# Reshaping a helical minibinder against an aminoalkylphosphonate N-acetyltransferase

The starting design is a helical minibinder of 82 residues that rests its first two helices against the N-terminal region of its target, an aminoalkylphosphonate N-acetyltransferase from Xanthobacteraceae.

Target sequence: MAAEFDAVLSVAPVLIEPATRADLPAIVEILALETMFGVRDSVDPADFADYEQAFAAIADDPRTTLYVARVGGRVLGTFQLLLMRALTRHGAVLAIAEAVQVHPEARGQGVGGAMMAFAAEEAKRRGAASLQLVSNKKRLDAHRFYERAGFEKRLDGFKMEL

Starting binder: MSEREKQIIEALRILLRLLKKAKEENDEEFLRKLKVYVGAFIYELEDIRGGDYKFSKEYFEVQSKDNIDEVIKFLEEYLEKQ

Predicted structure:
């Protein structure tokens, strides 16, 4: 059985599914690899309790779901999908994709595209009128990627440190 | 038929054999994992072919019944059409 399953994994599709607690170390590793704008996350075991507490809170909140992208059993991408009921637009449901990250070793394997296609379909299934995300102005390759995935770049973002 | 389609069909045939073996061994964790890959491959094949995702929707319904014999039967019939 092991050799046959390895053959399946060698051609496995990108699977998008809700994260489990067992995925958390792999997710944190992906987050920690992102250092373009400074060190934000850590694989230090002393810091893991922060992620565990956050994961539990996310799992307890029906409005947000943490997802992983797997290829052959390996976690190679992650994002969160938030659904917000807005008063504006006659009570529309708005979907927001957050913390979209693809493992650097997985570039060119279609993981990002699969995640965004899934997010759009899942948001639609949950009744969202739109799906949005915010990307740092300096991530030009990411901006081109999102535009190819069907996003329009038409919002300004304002950030205040608190 | 594209190379990716051939790969997917071959992977589904392997998954059918694995489902039967995992059922015989009563390996519920492995069965659960195998069922997910079956669904993902059927979805990708329909995505490549540009269809209405009829078989993906049918597979989801079959999978939700939590009856491995129905999953195996579905996959056998699906592969006969390929």
């Amino acid at each position: 059985m092991a050799a046959e399953f390895d053959a399946v994994l060698s051609v496995a599709p990108v699977l998008i599914e809700p994260a489990t607690r067992a995925d958390l170390p792999a997710i944190v590793e992906i987050l920690a690899l992102e250092t373009m704008f400074g060190v934000r996350d850590s694989v230090d075991p002393a810091d893991f309790a922060d992620y565990e507490q956050a994961f539990a809170a996310i799992a307890d909140d029906p409005r947000t779901t943490l997802y992983v992208a797997r290829v052959g059993g390996r976690v190679l991408g992650t994002f969160q999908l938030l659904l917000m009921r807005a008063l504006t637009r006659h009570g529309a449901v708005l979907a927001i994709a957050e913390a979209v990250q693809v493992h650097p070793e997985a570039r060119g394997q279609g993981v990002g595209g699969a995640m965004m296609a899934f997010a759009a379909e899942e948001a639609k299934r949950r009744g969202a009128a739109s799906l949005q995300l915010v990307s740092n102005k300096k991530r030009l390759d990411a901006h081109r990627f999102y535009e190819r995935a069907g996003f329009e770049k038409r919002l300004d973002g304002f950030k205040m440190e608190l | 038929m594209s190379e990716r389609e051939k790969q997917i069909i071959e992977a589904l045939r392997i998954l059918l054999r694995l489902l039967k073996k995992a059922k015989e061994e009563n390996d519920e964790e492995f069965l659960r994992k195998l069922k997910v890959y079956v669904g993902a491959f059927i979805y990708e094949l329909e995505d490549i072919r540009g269809g209405d995702y009829k078989f993906s929707k049918e597979y989801f319904e079959v999978q939700s019944k939590d009856n491995i014999d129905e999953v195996i039967k579905f996959l056998e019939e699906y592969l006969e059409k390929q």

The binder's first helix lays Ile14, Leu15 and Leu18 over a patch formed by the target's Met1, Glu4, Phe5 and Val8. Binder Arg17 and Lys21 form salt bridges with that glutamate, and binder Arg4 hydrogen-bonds to the backbone of target Val11. From the second helix, Phe30, Lys33, Leu34 and Tyr37 gather around target Phe5, while Val36, Ala40 and Phe41 extend the contact toward target Pro13 and Leu15.

All structures here are computed, and each mutation's effect is inferred from the predicted interface, not measured. Every round mutates the template, meaning the best design so far, and compares the result with it.

## Round 1: Glu24→Lys

Glu24, on the binder's first helix, has no lasting contact with the target. Reversing its charge leaves the expected binding about the same. The lysine finds no partner either, which probably explains the indifference, and the loss of binder Val36's contact with target Leu15 has no evident cost. The template stays as it is.

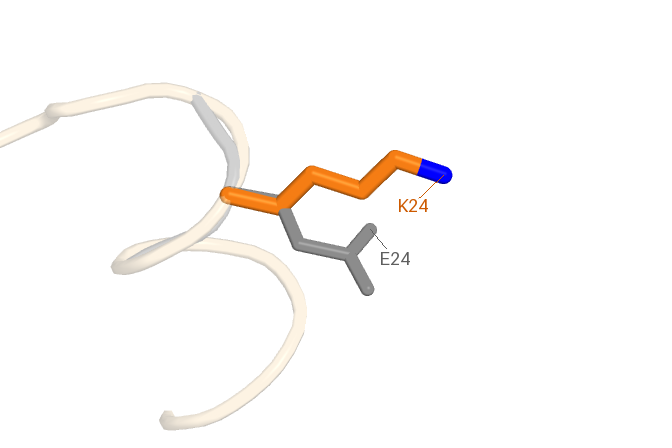
Glu24→Lys, with the old binder laid onto the new pose, shows the old side chain in gray and the new one in orange, while target residues, blue in these close-ups, are too distant to be drawn. Only one of the repeated predictions is pictured each time, with dashes for its possible hydrogen bonds; only those that persist from model to model count as bonds in the text.

## Round 2: Tyr43→Trp/Glu44→Ala

Both positions lie on the second helix, where Tyr43 makes no consistent target contact and Glu44 only grazes target Pro13. The double mutant is expected to be a stronger binder and becomes the template.

The binder shifts on the target. Trp43 settles against target Gly112, Gly113, Phe145, Arg148 and Ala149, and Ala44 brushes the Gly108–Gly110 loop. Contacts with target Leu15 fall away, while binder Gln7, Arg32 and Lys35 reach target Val11, Arg125 and Glu121, respectively. Glycines leave backbone exposed, a plausible seat for a broad indole ring, and alanine may make room beside the loop. Since the mutations arrive together, neither can take the credit alone.

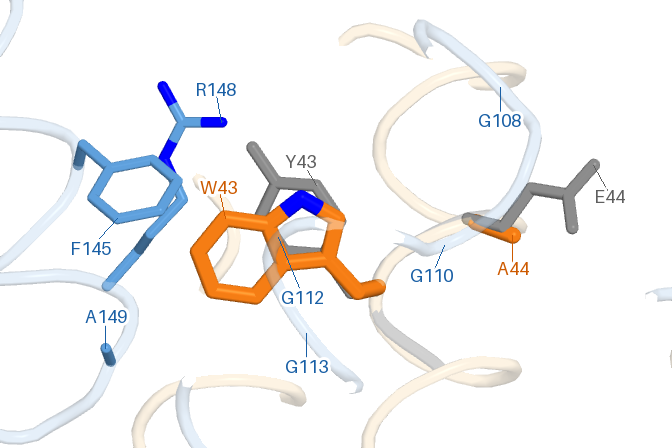
Tyr43→Trp/Glu44→Ala, with the old binder laid onto the new pose, is shown with target Gly108, Gly110, Gly112, Gly113, Phe145, Arg148 and Ala149.

## Round 3: Leu15→Ile

Binder Leu15, in the first helix, rests against target Val8. With isoleucine here, the prediction is a stronger binder, and the mutation is kept. The partner is still Val8, so the contacts do not explain the gain. Branching closer to the backbone may simply give a snugger fit.

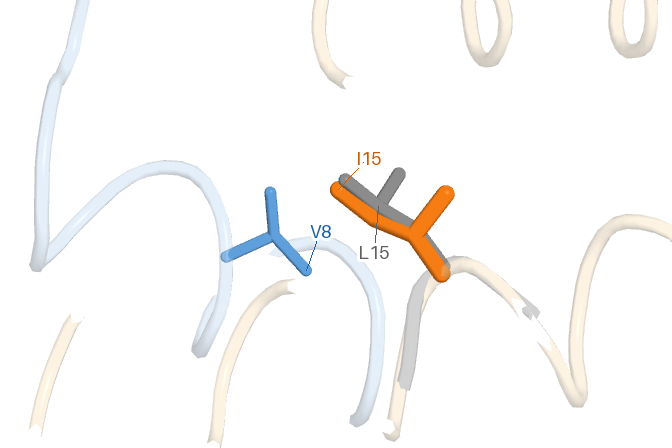
Leu15→Ile is shown beside target Val8.

## Round 4: Phe41→Ile/Trp43→Val

In the second helix, Phe41 covers target Val8, Val11 and Ala12, while Trp43 lies across the patch around target Gly113 and Phe145. This variant is expected to be a far weaker binder and is dropped.

The model can no longer place it reliably, so there are no new contacts to read. Valine probably cannot span the surface that tryptophan covers, and two β-branched residues may also strain the helix. The round cannot divide the loss between them.

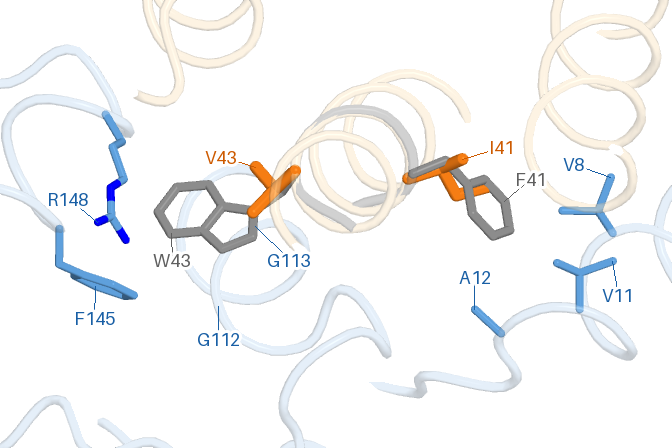
Phe41→Ile/Trp43→Val, laid onto the template's pose, is shown with target Val8, Val11, Ala12, Gly112, Gly113, Phe145 and Arg148.

## Round 5: Phe60→Tyr

In the template's pose, Phe60 of the third helix nestles among target Gly113, Met116, Ala117 and Ala149. Adding a hydroxyl gives what is predicted to be a much weaker binder, and phenylalanine stays. No dependable pose emerges. The site is largely nonpolar and may fit the ring closely, leaving a hydroxyl neither room nor a hydrogen-bond partner.

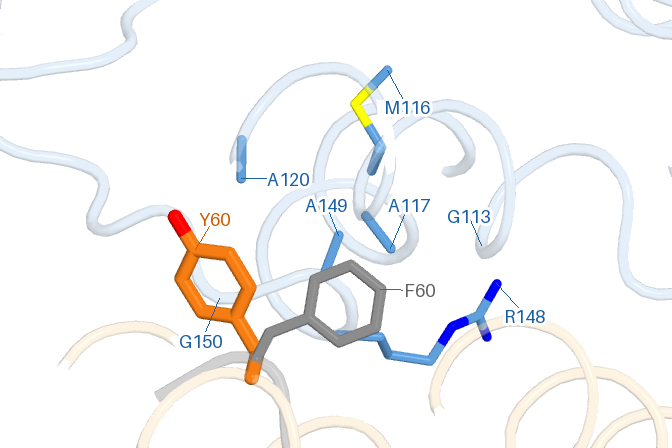
Phe60→Tyr is shown among target Gly113, Met116, Ala117, Ala120 and Ala149.

## Round 6: Asp47→Glu

Asp47, late in the second helix, makes only glancing contact with target Gly108. The glutamate version is expected to be a stronger binder, so it takes over as the template.

Glu47 lies against target Arg107 and Gly108, makes a backbone hydrogen bond with Arg107, and hydrogen-bonds to the backbone of Gly108, Gln109 and Gly110. In this pose, the extra methylene seems to bring the carboxylate within reach of the loop's amide groups. Binder Trp43 and Ala44 also gain contact with the loop, while Val36 and Ala40 lose target Ala117 and Gly110, respectively.

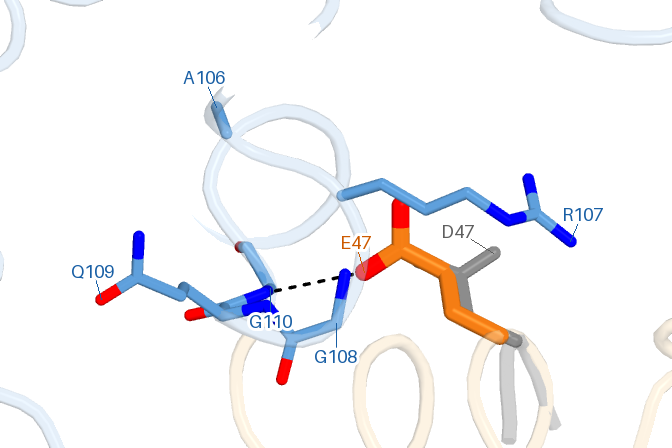
Asp47→Glu is shown at the target loop running from Ala106 to Gly110.

## Round 7: Phe60→Leu

Binder Phe60 still sits against target Gly113, Met116, Ala117 and Ala149. A far weaker binder is expected from leucine, and the template is unchanged. The model again fails to settle on a pose. Taken with the tyrosine result, this suggests that the site needs the size and flat shape of phenylalanine as well as its nonpolar character.

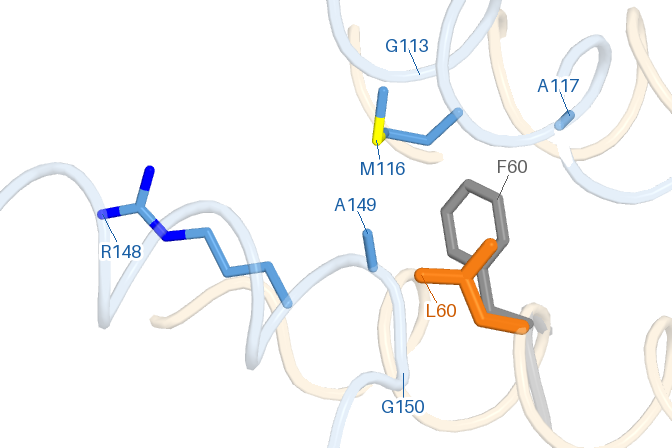
Phe60→Leu, laid onto the template's pose, is shown with target Gly113, Met116, Ala117 and Ala149.

## Round 8: Lys21→Glu

Lys21, on the first helix, now leans on target Met1. Glutamate makes no appreciable difference to predicted binding and is not adopted. It ends up near the like-charged target Glu4, but water may screen the repulsion at this edge of the interface.

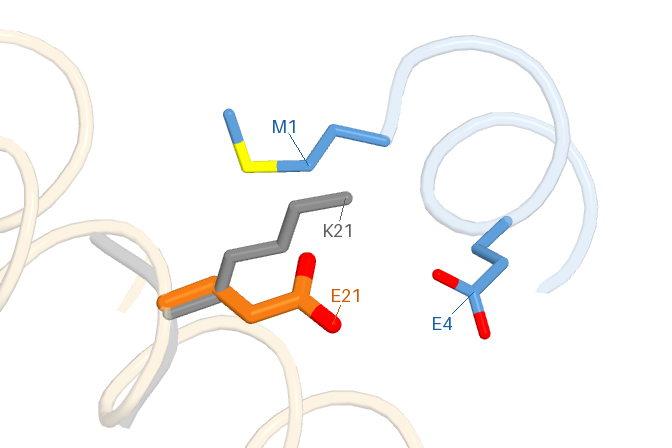
Lys21→Glu is shown near target Met1 and Glu4.

## Round 9: Phe41→Leu

Phe41 of the second helix touches target Val8, Val11 and Ala12. The leucine variant is expected to be a stronger binder and is carried forward.

Leu41 retains only Ala12, so the contacts alone do not account for the improvement. Perhaps the smaller, helix-friendly side chain lets its neighbours seat more comfortably. The result also shows that round 4 cannot be read as a need for an aromatic ring at position 41.

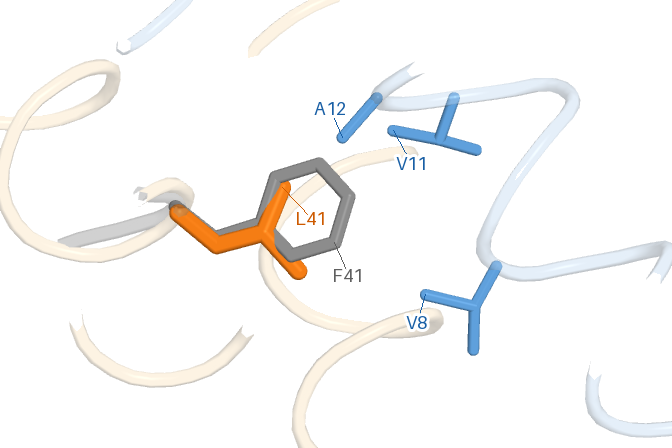
Phe41→Leu is shown with target Val8, Val11 and Ala12.

## Round 10: Gln63→Lys

Gln63, in the third helix, lies against target Ala117 and Glu121. It hydrogen-bonds to the backbone of Ala117 and to Glu121, and makes a backbone hydrogen bond with target Lys124. Lysine here yields a much weaker expected binder, so glutamine remains.

Lys63 still touches Ala117 and forms a salt bridge with Glu121, but the glutamine's hydrogen bonds are gone, as is binder Tyr37's packing against target Val14. An amide can both donate and accept hydrogen bonds, and a single ion pair apparently cannot replace that network.

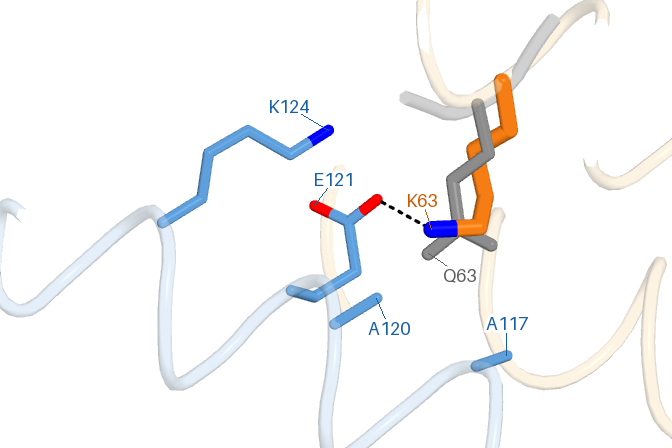
Gln63→Lys is shown with target Ala117, Ala120, Glu121 and Lys124.

## Round 11: Tyr37→Leu

From the second helix, Tyr37 spans target Phe5, Val8, Leu9 and Val14 and hydrogen-bonds to the Val14 backbone. The mutant is expected to be a weaker binder and is set aside.

Leu37 keeps Phe5 and Leu9 but loses the rest. Binder Leu18 and Lys33 also slip off target Glu4 and Phe5, respectively, although Val36 regains target Ala117. Tyrosine probably suits this spot because its ring covers a nonpolar patch while its hydroxyl can reach exposed backbone.

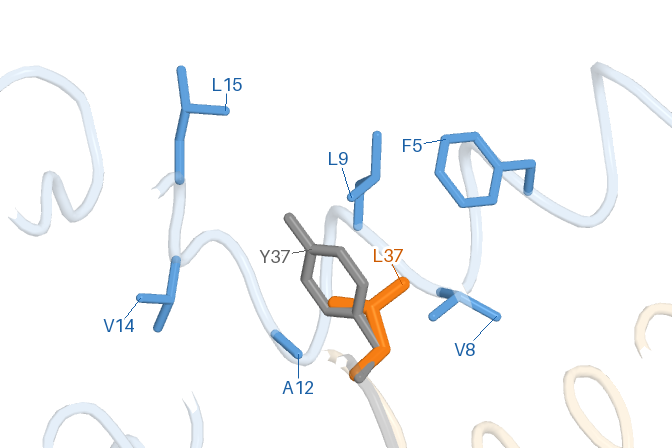
Tyr37→Leu is shown with target Phe5, Val8, Leu9, Ala12, Val14 and Leu15.

## Round 12: Lys57→Arg

Lys57, on the third helix, lies against target Arg148, and their backbones share a hydrogen bond. Predicted binding is essentially unchanged with arginine, and the template holds. The packing contact goes but the hydrogen bond survives, as is reasonable for a bond that uses neither side chain.

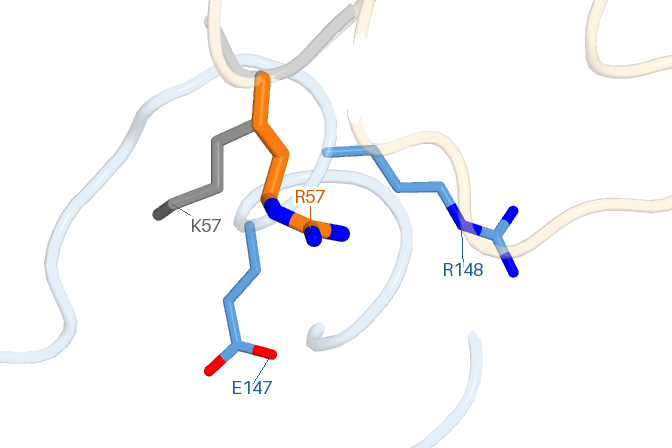
Lys57→Arg is shown beside target Glu147 and Arg148.

## Round 13: Lys57→Arg/Tyr59→Arg

Binder Lys57 contacts target Arg148 as before, while Tyr59, on the same helix, has no persistent target contact. Together the mutations give what is expected to be a far weaker binder, and the pair is discarded.

The variant has no reliable pose. Because Lys57→Arg alone is neutral, suspicion falls on Tyr59→Arg or on the combination. Target contacts offer no explanation, but Tyr59 may support the binder's own fold and so help position Phe60.

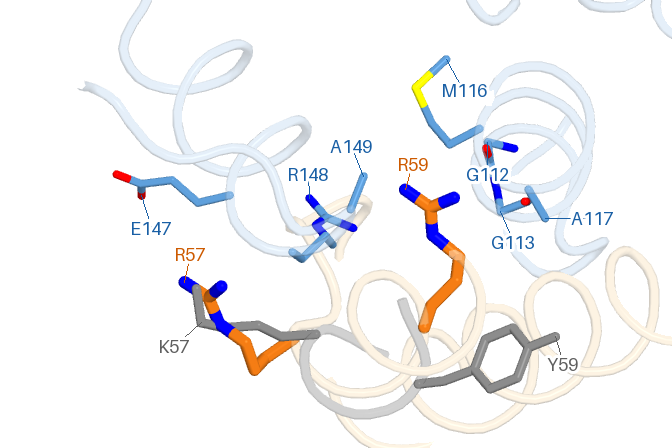
Lys57→Arg/Tyr59→Arg, laid onto the template's pose, is shown with target Gly113, Met116, Ala117, Glu147, Arg148 and Ala149.

## Round 14: Glu47→Asp/Tyr53→Asp

Binder Glu47 engages target Arg107 and the backbone of Gly108 and Gly110, while Tyr53, in the loop before the third helix, rests on target Arg148. A stronger binder is expected from this pair, which becomes the template.

Asp47 gives up the hydrogen bonds to the glycines but keeps its hold on Arg107 and forms salt bridges with Arg107 and Arg148. Asp53 pairs with target Arg144 and Arg148. Binder Trp43 and Ser56 add contacts to Arg148, and Ala40 returns to target Gly110. The acids plausibly complement this arginine cluster, though their contributions cannot be separated. Position 47 is back to the residue that glutamate outperformed in round 6, suggesting that the preferred length depends on its surroundings.

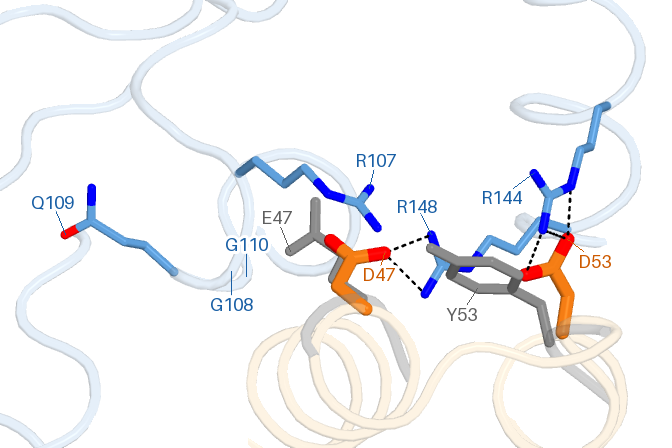
Glu47→Asp/Tyr53→Asp is shown with target Arg107, Gly108, Gln109, Gly110, Arg144 and Arg148.

## Round 15: Phe60→Val

Binder Phe60 continues to occupy the site lined by target Gly113, Met116, Ala117 and Ala149. Valine is predicted to make a much weaker binder and is not retained.

Val60 reaches only Ala149 and Gly150. Binder Ala40 and Trp43 lose target Gly110, and Asp47 loses its backbone hydrogen bond with target Arg107, while Arg4 picks up packing against target Val11. As with tyrosine and leucine, the likely problem is a poor match to a site that fits phenylalanine closely.

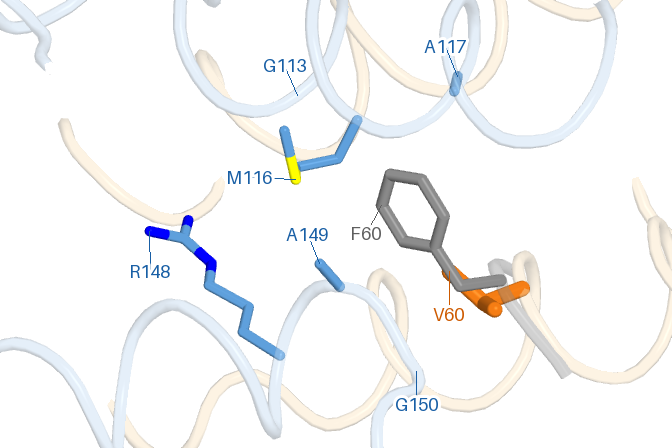
Phe60→Val is shown with target Gly113, Met116, Ala117, Arg148, Ala149 and Gly150.

## Round 16: Lys57→Arg

In the current template, binder Lys57 touches target Glu147 and Arg148 and keeps its backbone hydrogen bond with the latter. The arginine variant is expected to bind about equally well, so lysine stays. Arg57 preserves these contacts, although binder Ala44 loses target Gln109. The two long, basic side chains appear interchangeable here.

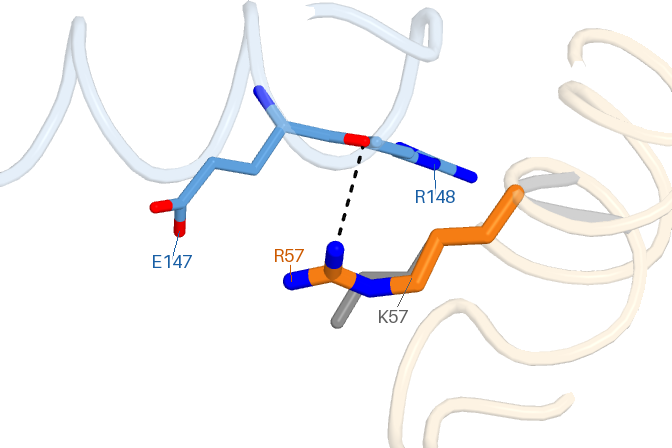
Lys57→Arg is shown with target Glu147 and Arg148.

## The resulting design

The best design is the template from round 14, which differs from the start by Leu15→Ile/Phe41→Leu/Tyr43→Trp/Glu44→Ala/Tyr53→Asp. It is expected to be a far stronger binder than the starting design, and its interface is predicted with confidence.

Final binder: MSEREKQIIEALRIILRLLKKAKEENDEEFLRKLKVYVGALIWALEDIRGGDDKFSKEYFEVQSKDNIDEVIKFLEEYLEKQ

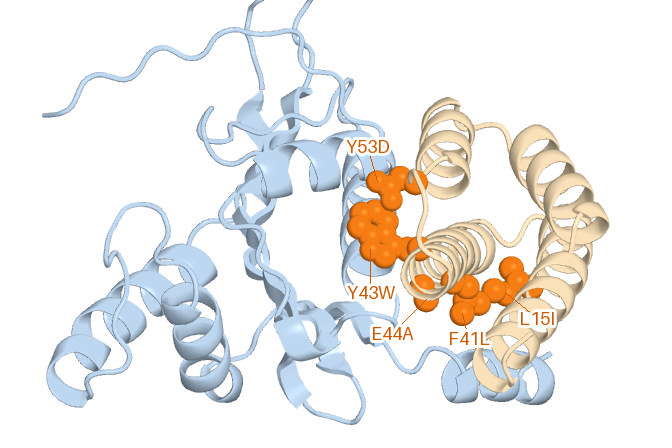
The whole final complex is shown with the target in pale blue, the binder in pale orange and the side chains that differ from the start as orange spheres.

## What this target wants from a binder

The predictions favor nonpolar coverage of the target's N-terminal helix, with binder Ile15 on Val8, Leu41 on Ala12, and Tyr37 bridging from Phe5 to the Val14 backbone. Across the neighbouring helices, they favor Phe60 between target Met116 and Ala149, and a broad ring at position 43 over target Gly112, Gly113 and Phe145, although Trp43 is only tested alongside other mutations and enters together with the small Ala44.

Among polar contacts, the modelled interface prefers the amide of binder Gln63 near target Ala117 and Glu121, and a pair of aspartates at 47 and 53 facing target Arg107, Arg144 and Arg148. Binder positions 21 and 24 tolerate charge reversal, and 57 accepts lysine or arginine.

The predictions argue against tyrosine, leucine or valine at 60, lysine at 63 and leucine at 37. They also disfavor Phe41→Ile/Trp43→Val and Lys57→Arg/Tyr59→Arg, the latter a reminder that a residue with no lasting target contact may still be unsafe to replace.